# Tuning a minibinder against a Shewanella KfrA protein

The target is the KfrA N-terminal DNA-binding domain-containing protein from Shewanella.

Target sequence: MSPIEQVLAAAKTIAMNGHTPTMALVKGKLGGKVPMPLLIQGLQQFKAIPKDQWQTLPDLGDALESTKQTANTERQQLEQLFQTQIQQMKADFDKKIELLEQRITQLENQS

Starting minibinder, 80 residues: SIPPIYVFADRLFDALERIGLGEEVEVYENPEVARKEPGIILPFMDRQGNALWFIVSPDLSDEDKQRIIDVFDRLAKEFQ

A model of the two together, with the target as the first chain:
């Protein structure tokens, strides 16, 4: 069970209860066990999913139960998933840093 | 290890939850998305140059907006 799928499942549960799936609600629903980079990425992915496709997302109870009681063997699988997600996030961050540096340079040019 | 910007974000949302205002702040990695959102934009950049964009809800009272800004500023100073 991937951490991104856990975030999607939590956001689905919150949205289907009629609430906006905010960072605070998703983070609290997952008990603080999902690292912040994956919370941000997963919530952003949820916001891109049309409402008519929400039923294809995993349910939170199934996701948590299948993962939590599994032995250390799945720890290695989760570590590989985290490395892949971290690399994709690093690429996205590099793009954002470039844009921010351009804006900071523009602001500093008033010396 | 986890970049410092995410430790800051985690601490921020924990602090906002203690004062009941965690749902009034959203976070974005893309400044172009954040710029389109209504509300107060609070950028934060860590020493490694990573950045996040926090959006404070426009529907809050001025008092609650200031409480969020005060928490943000205190945590940002502790993180330097």

Every structure and binding effect described here is inferred by computation, and none has been measured.

## The first helix, the first strand and nearby positions

What does E29L do in the loop after the binder's first strand? Predicted affinity stays about the same, so the starting design remains the running best. Leucine rests against the target's Ile40, as glutamate did. The pose shifts, bringing the binder's Pro3 and Tyr6 against target Phe82 and letting Tyr6 hydrogen-bond to target Gln85, but these additions bring no net gain.

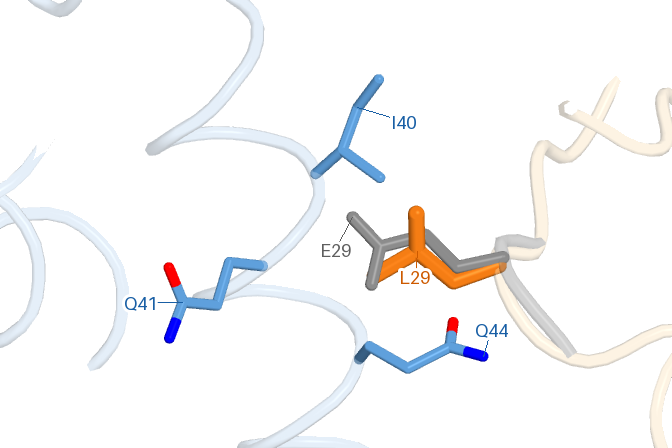
E29L near target Ile40, Gln41 and Gln44, with the old binder laid onto the new pose, the old side chain in gray, the new one in orange and target residues in blue. Dashes in these pictures mark polar contacts in a single prediction; the discussion ignores those that don't recur across predictions.

How does the triple swap D10L/R35E/W53L fare? Computed binding goes down, and the variant is dropped. Asp10, in the binder's first helix, had formed a salt bridge with target Lys27 and leaned on target Met36, while the binder's Arg35 and Trp53 had no steady contact with the target. The variant cannot be placed reliably. Losing the salt bridge is a plausible cause, though the swaps are not separated here.

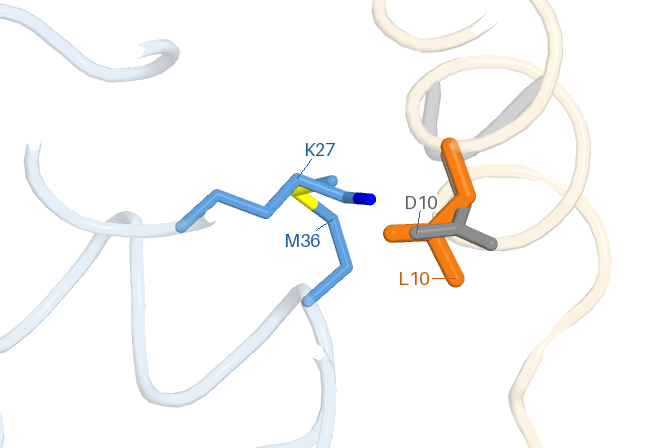
D10L beside target Lys27 and Met36, with the variant laid onto the earlier design's pose.

Does it matter if I5V trims a carbon from a side chain in the first helix? Predicted affinity increases, and this variant becomes the running best. Neither isoleucine nor valine makes lasting contact with the target, so the contacts do not explain the gain.

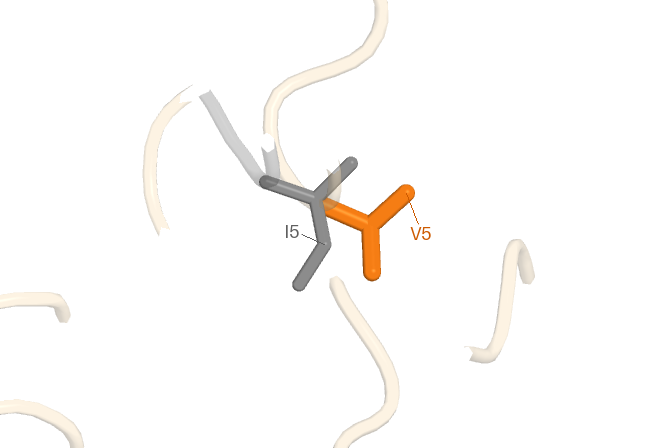
I5V on the binder, with no target residue close enough to be drawn.

What if E26Q/V27L/Y28W rewrites part of the first strand? Predicted binding is far weaker. In the running best, binder Glu26 lies against target Thr22, hydrogen-bonds to the backbone of target Met23 and pairs its charge with target Lys47. Binder Val27 fits against target Met23 and Ile40, and binder Tyr28 grazes Lys47. The variant has no dependable pose. Removing a charge while enlarging its neighbors may spoil a close fit, but no single swap can be blamed.

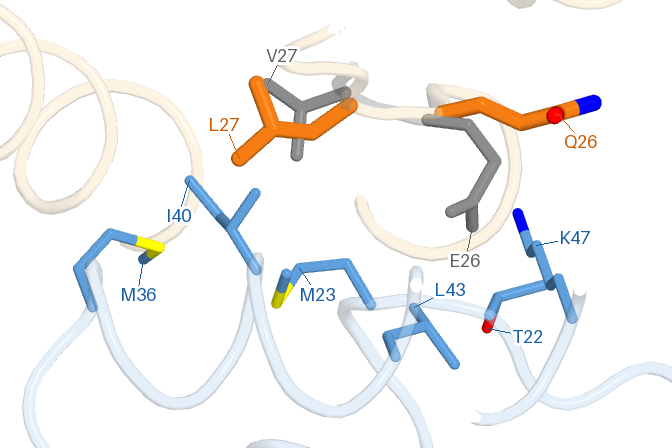
V27L and E26Q laid onto the earlier pose, near target Thr22, Met23, Ile40 and Lys47.

What comes of a larger aromatic ring in the first helix, through Y6W? Computed binding goes down sharply. The binder's Tyr6 sits against a nonpolar patch formed by the target's Met36, Pro37 and Ile40, and with tryptophan the placement of the binder becomes uncertain. Both side chains could suit a greasy surface, so size or shape is the likelier problem.

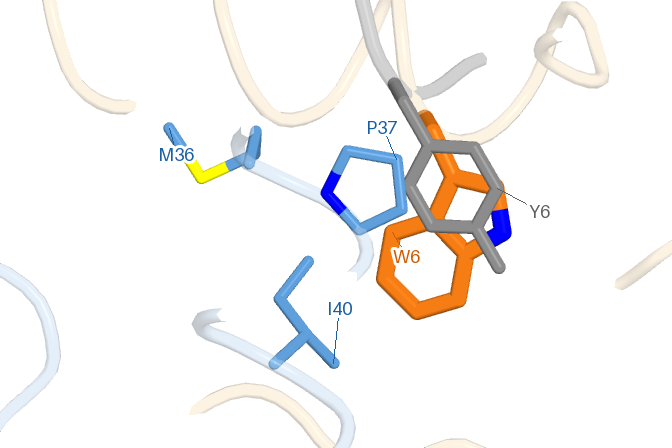
Y6W beside target Met36, Pro37 and Ile40.

How does E29L behave now that the binder carries Val5? It underperforms the running best in silico and is set aside. Both the old and new side chains touch target Ile40, so the contacts offer no clear reason. Neither test of this swap alone suggests that a more hydrophobic partner for Ile40 is enough to help.

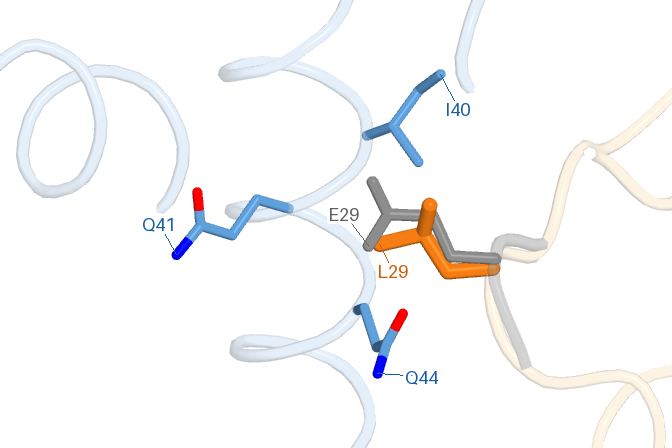
E29L near target Ile40, Gln41 and Gln44, with the old binder laid onto the new pose.

And what happens when that swap comes as part of E17I/E29L/V33K? Predicted affinity is much higher, and all three swaps enter the running best. In the first helix, Ile17 settles against target Ala24, which glutamate had only brushed. Binder Leu29 keeps the contact with target Ile40, and Lys33 in the second helix just reaches target Gln44, where valine had no steady contact. Binder Tyr6 also gains a hydrogen bond to target Gln85.

Isoleucine is a natural partner for alanine's methyl group. Since E29L alone lowered predicted affinity on this background, the gain probably depends on one or both of its companions, though neither is tested alone.

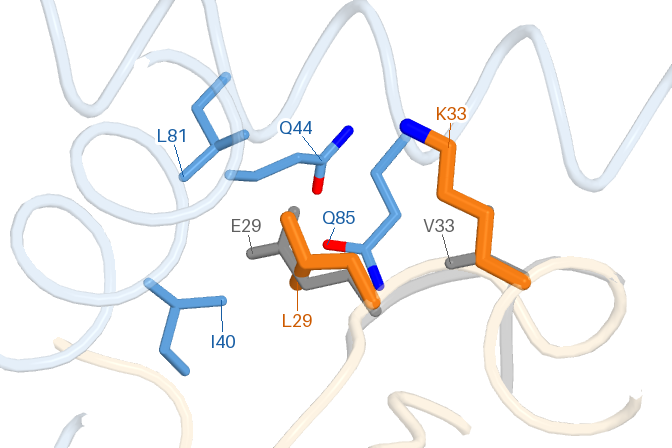
E29L and V33K with target Ile40, Gln44, Leu81 and Gln85, the old binder laid onto the new pose.

## Side chains facing target Lys27, Gln44 and Leu25

What is the effect of D14E, which lengthens an acid in the first helix? Predicted affinity decreases. Binder Asp14 forms a salt bridge with target Lys27, whereas glutamate makes only glancing contact with it. The charge is unchanged, which suggests that this pairing depends on the shorter side chain holding its carboxylate in place.

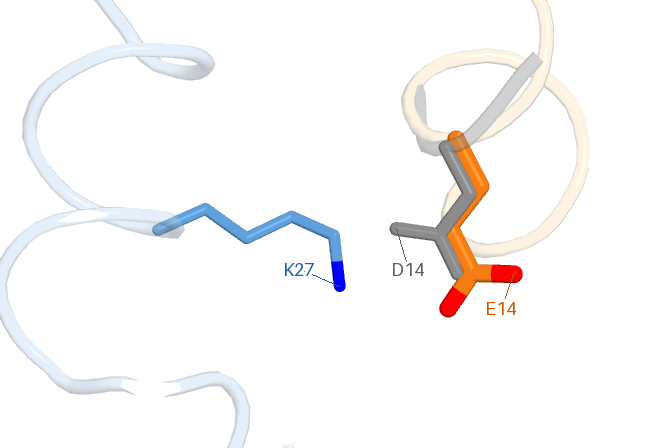
D14E beside target Lys27.

Does K33Q, in the second helix, make a difference? Computed binding holds roughly level, and the running best keeps its lysine. Either side chain only skims target Gln44, so a positive charge seems unimportant at this spot.

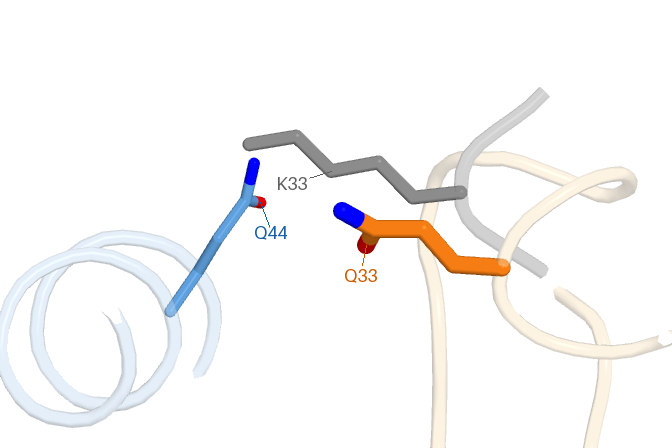
K33Q beside target Gln44.

How about a small, neutral residue in the first helix, with D10S? Predicted binding is weaker. Serine hardly reaches target Lys27 and Met36, and it cannot replace aspartate's salt bridge to the lysine. The binder's Pro3 and Tyr6 also lose contact with target Phe82, so the cost may extend beyond the missing charge pair.

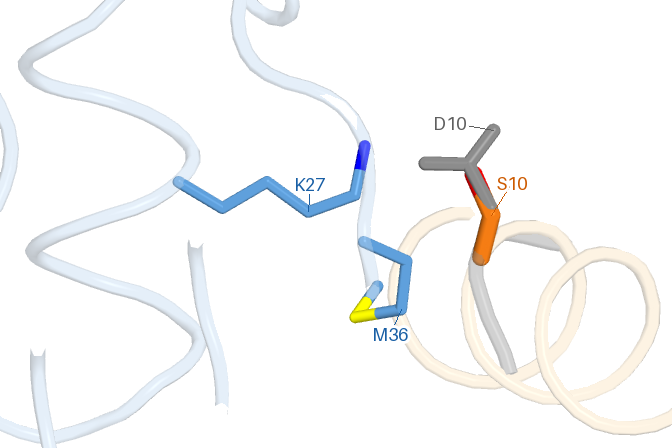
D10S near target Lys27 and Met36.

What does E23P do to the loop before the first strand? The variant underperforms in silico. Binder Glu23 had rested on target Leu25, and proline meets target Ala24 instead, while binder Tyr6 parts from target Phe82. Proline is short and restricts the backbone, and either property could disturb how this loop meets the target.

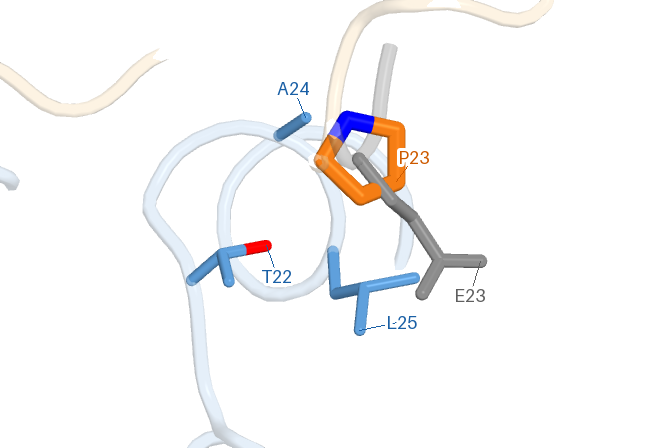
E23P near target Thr22, Ala24 and Leu25.

## The surface around target Met23

What follows when F13S replaces a large ring in the first helix with a small polar group? Computed binding goes up, making this the running best. Binder Phe13 had pressed against target Met23 and Lys27, while serine sits by target Ala24 in a shifted pose. Binder Leu12 now meets Met23, the backbone of binder Gly22 hydrogen-bonds to target Thr22, and binder Glu23 hydrogen-bonds to target His19.

In exchange, binder Tyr6 loses its bond to target Gln85, and the binder's Ala9 and Glu26 ease away from target Met36 and Thr22, respectively. One reading is that removing the ring lets the binder settle into a better overall fit.

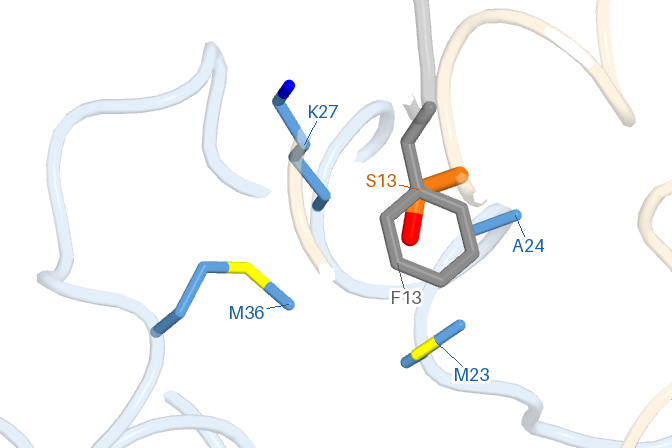
F13S among target Met23, Ala24, Lys27 and Met36.

How does the design respond to D14Y/V25L/V27I? Predicted affinity is far lower, and no reliable pose emerges. Tyrosine removes the charge that binder Asp14 offered target Lys27. On the first strand, Val25 had lightly touched target Thr22, while Val27 had nestled against target Met23 and Ile40, its backbone hydrogen-bonded to target Gln44. The lost salt bridge, the added bulk or both could be responsible.

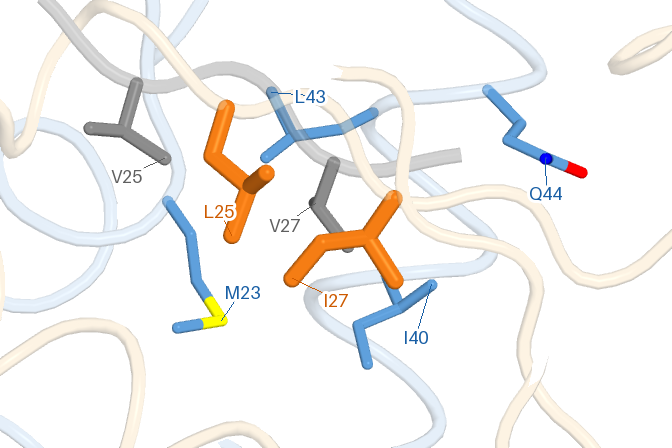
V27I and V25L near target Met23, Ile40, Leu43 and Gln44.

## The edges near target Phe93 and Phe82

What does adding a side chain to the third strand with G49V do? Predicted affinity is essentially unchanged, and glycine stays. Valine, like glycine, makes only faint contact with target Phe93, apparently too little for its nonpolar surface to matter.

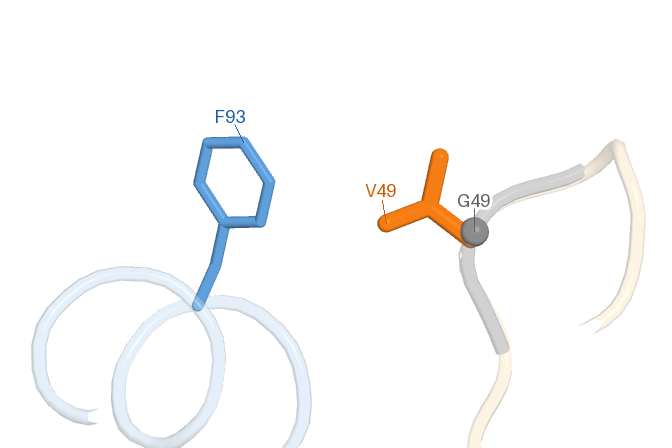
G49V near target Phe93, with the old binder laid onto the new pose.

Does I2L, near the binder's N-terminus, change anything? The variant performs about as well as the running best in silico and is not carried forward. Isoleucine lies against target Phe82, whereas leucine lies against target Pro37. This looks like an even trade between nonpolar contacts.

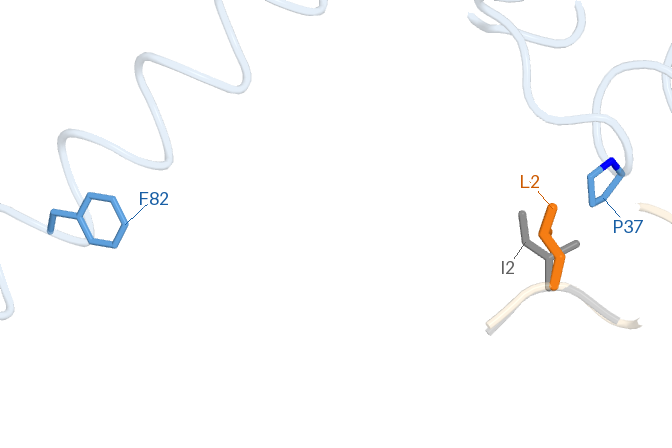
I2L with target Pro37 and Phe82.

## The helix face opposite target Met36

What happens when A9I puts a larger hydrophobic residue on the first helix? Predicted affinity decreases steeply. Binder Ala9 only brushes target Met23, Met36 and Ile40, while isoleucine engages them fully, and the backbone of binder Asp10 gains a hydrogen bond to target Lys27. These added contacts do not explain the loss. Possibly the branched side chain strains the helix or crowds a space better suited to alanine.

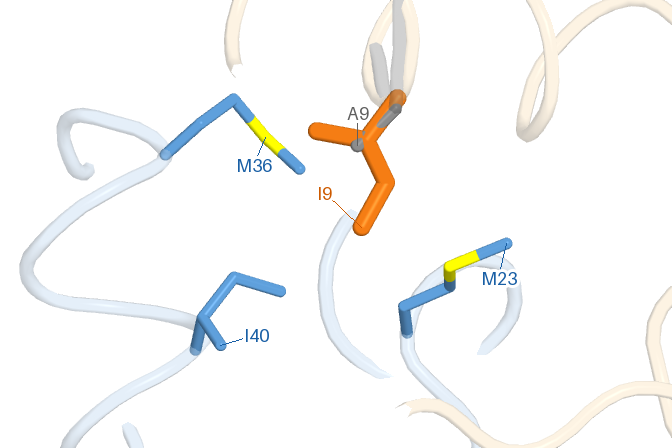
A9I among target Met23, Met36 and Ile40.

What does D10L do on its own? Predicted binding is much weaker, and the variant has no trustworthy pose. Aspartate's contact with target Met36 might seem to invite a hydrophobic residue, but leucine cannot form the salt bridge to target Lys27. Together with D10S, this suggests that the negative charge matters here.

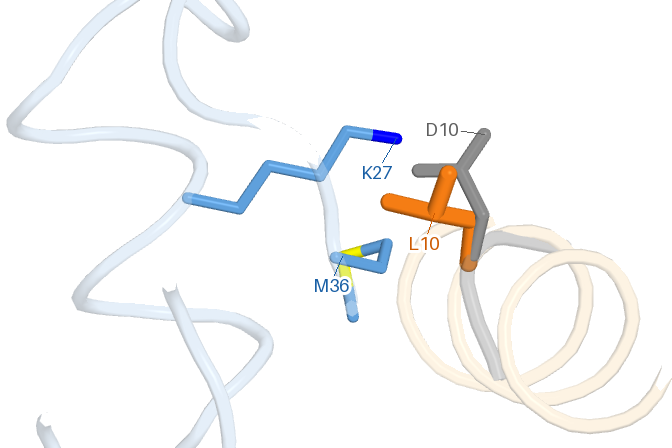
D10L near target Lys27 and Met36, with the variant laid onto the earlier design's pose.

## What this target wants from a binder

The overall best design carries I5V/F13S/E17I/E29L/V33K. Its predicted binding is far stronger than that of the starting design, and its interface is modelled with confidence.

Final sequence: SIPPVYVFADRLSDALIRIGLGEEVEVYLNPEKARKEPGIILPFMDRQGNALWFIVSPDLSDEDKQRIIDVFDRLAKEFQ

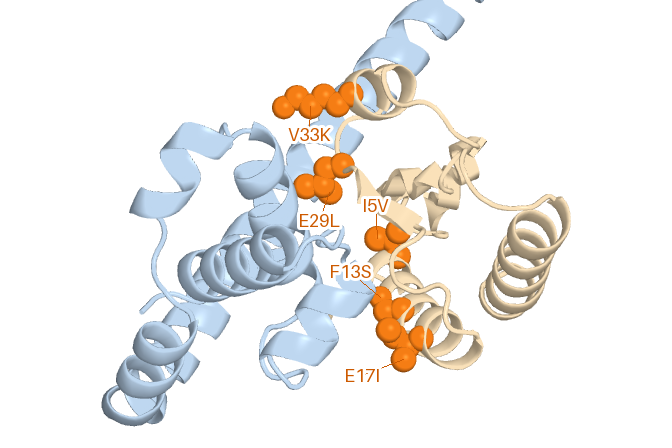
The whole final complex, with the target in pale blue, the binder in pale orange and side chains that differ from the start as orange spheres.

The predictions favor short acidic side chains at binder positions 10 and 14, both paired with target Lys27. Binder Glu26 similarly pairs with target Lys47, and binder Glu23 reaches target His19, Thr20 and Leu25.

They also favor a closely fitted nonpolar surface. Binder Tyr6 covers target Met36, Pro37 and Ile40. The binder's Val27, Leu29 and Leu52 gather around Ile40, and its Leu12, Val27 and Phe54 meet target Met23, while the backbone at binder positions 27 and 29 hydrogen-bonds to target Gln44. Small residues are preferred at binder positions 9 and 13. Binder Ile17 suits target Ala24, although its benefit appears only in combination, and binder Val5 is favored without any steady contact.

The predictions argue against neutralizing binder Asp10, lengthening Asp14, putting proline at position 23, or enlarging Tyr6 to tryptophan or Ala9 to isoleucine. Extra bulk on the first strand also looks risky, though both variants that added it removed a salt bridge too. Binder positions 2, 33 and 49 tolerate the single swaps tried, but at the center of the interface the predictions favor keeping the charge pairs and avoiding oversized side chains.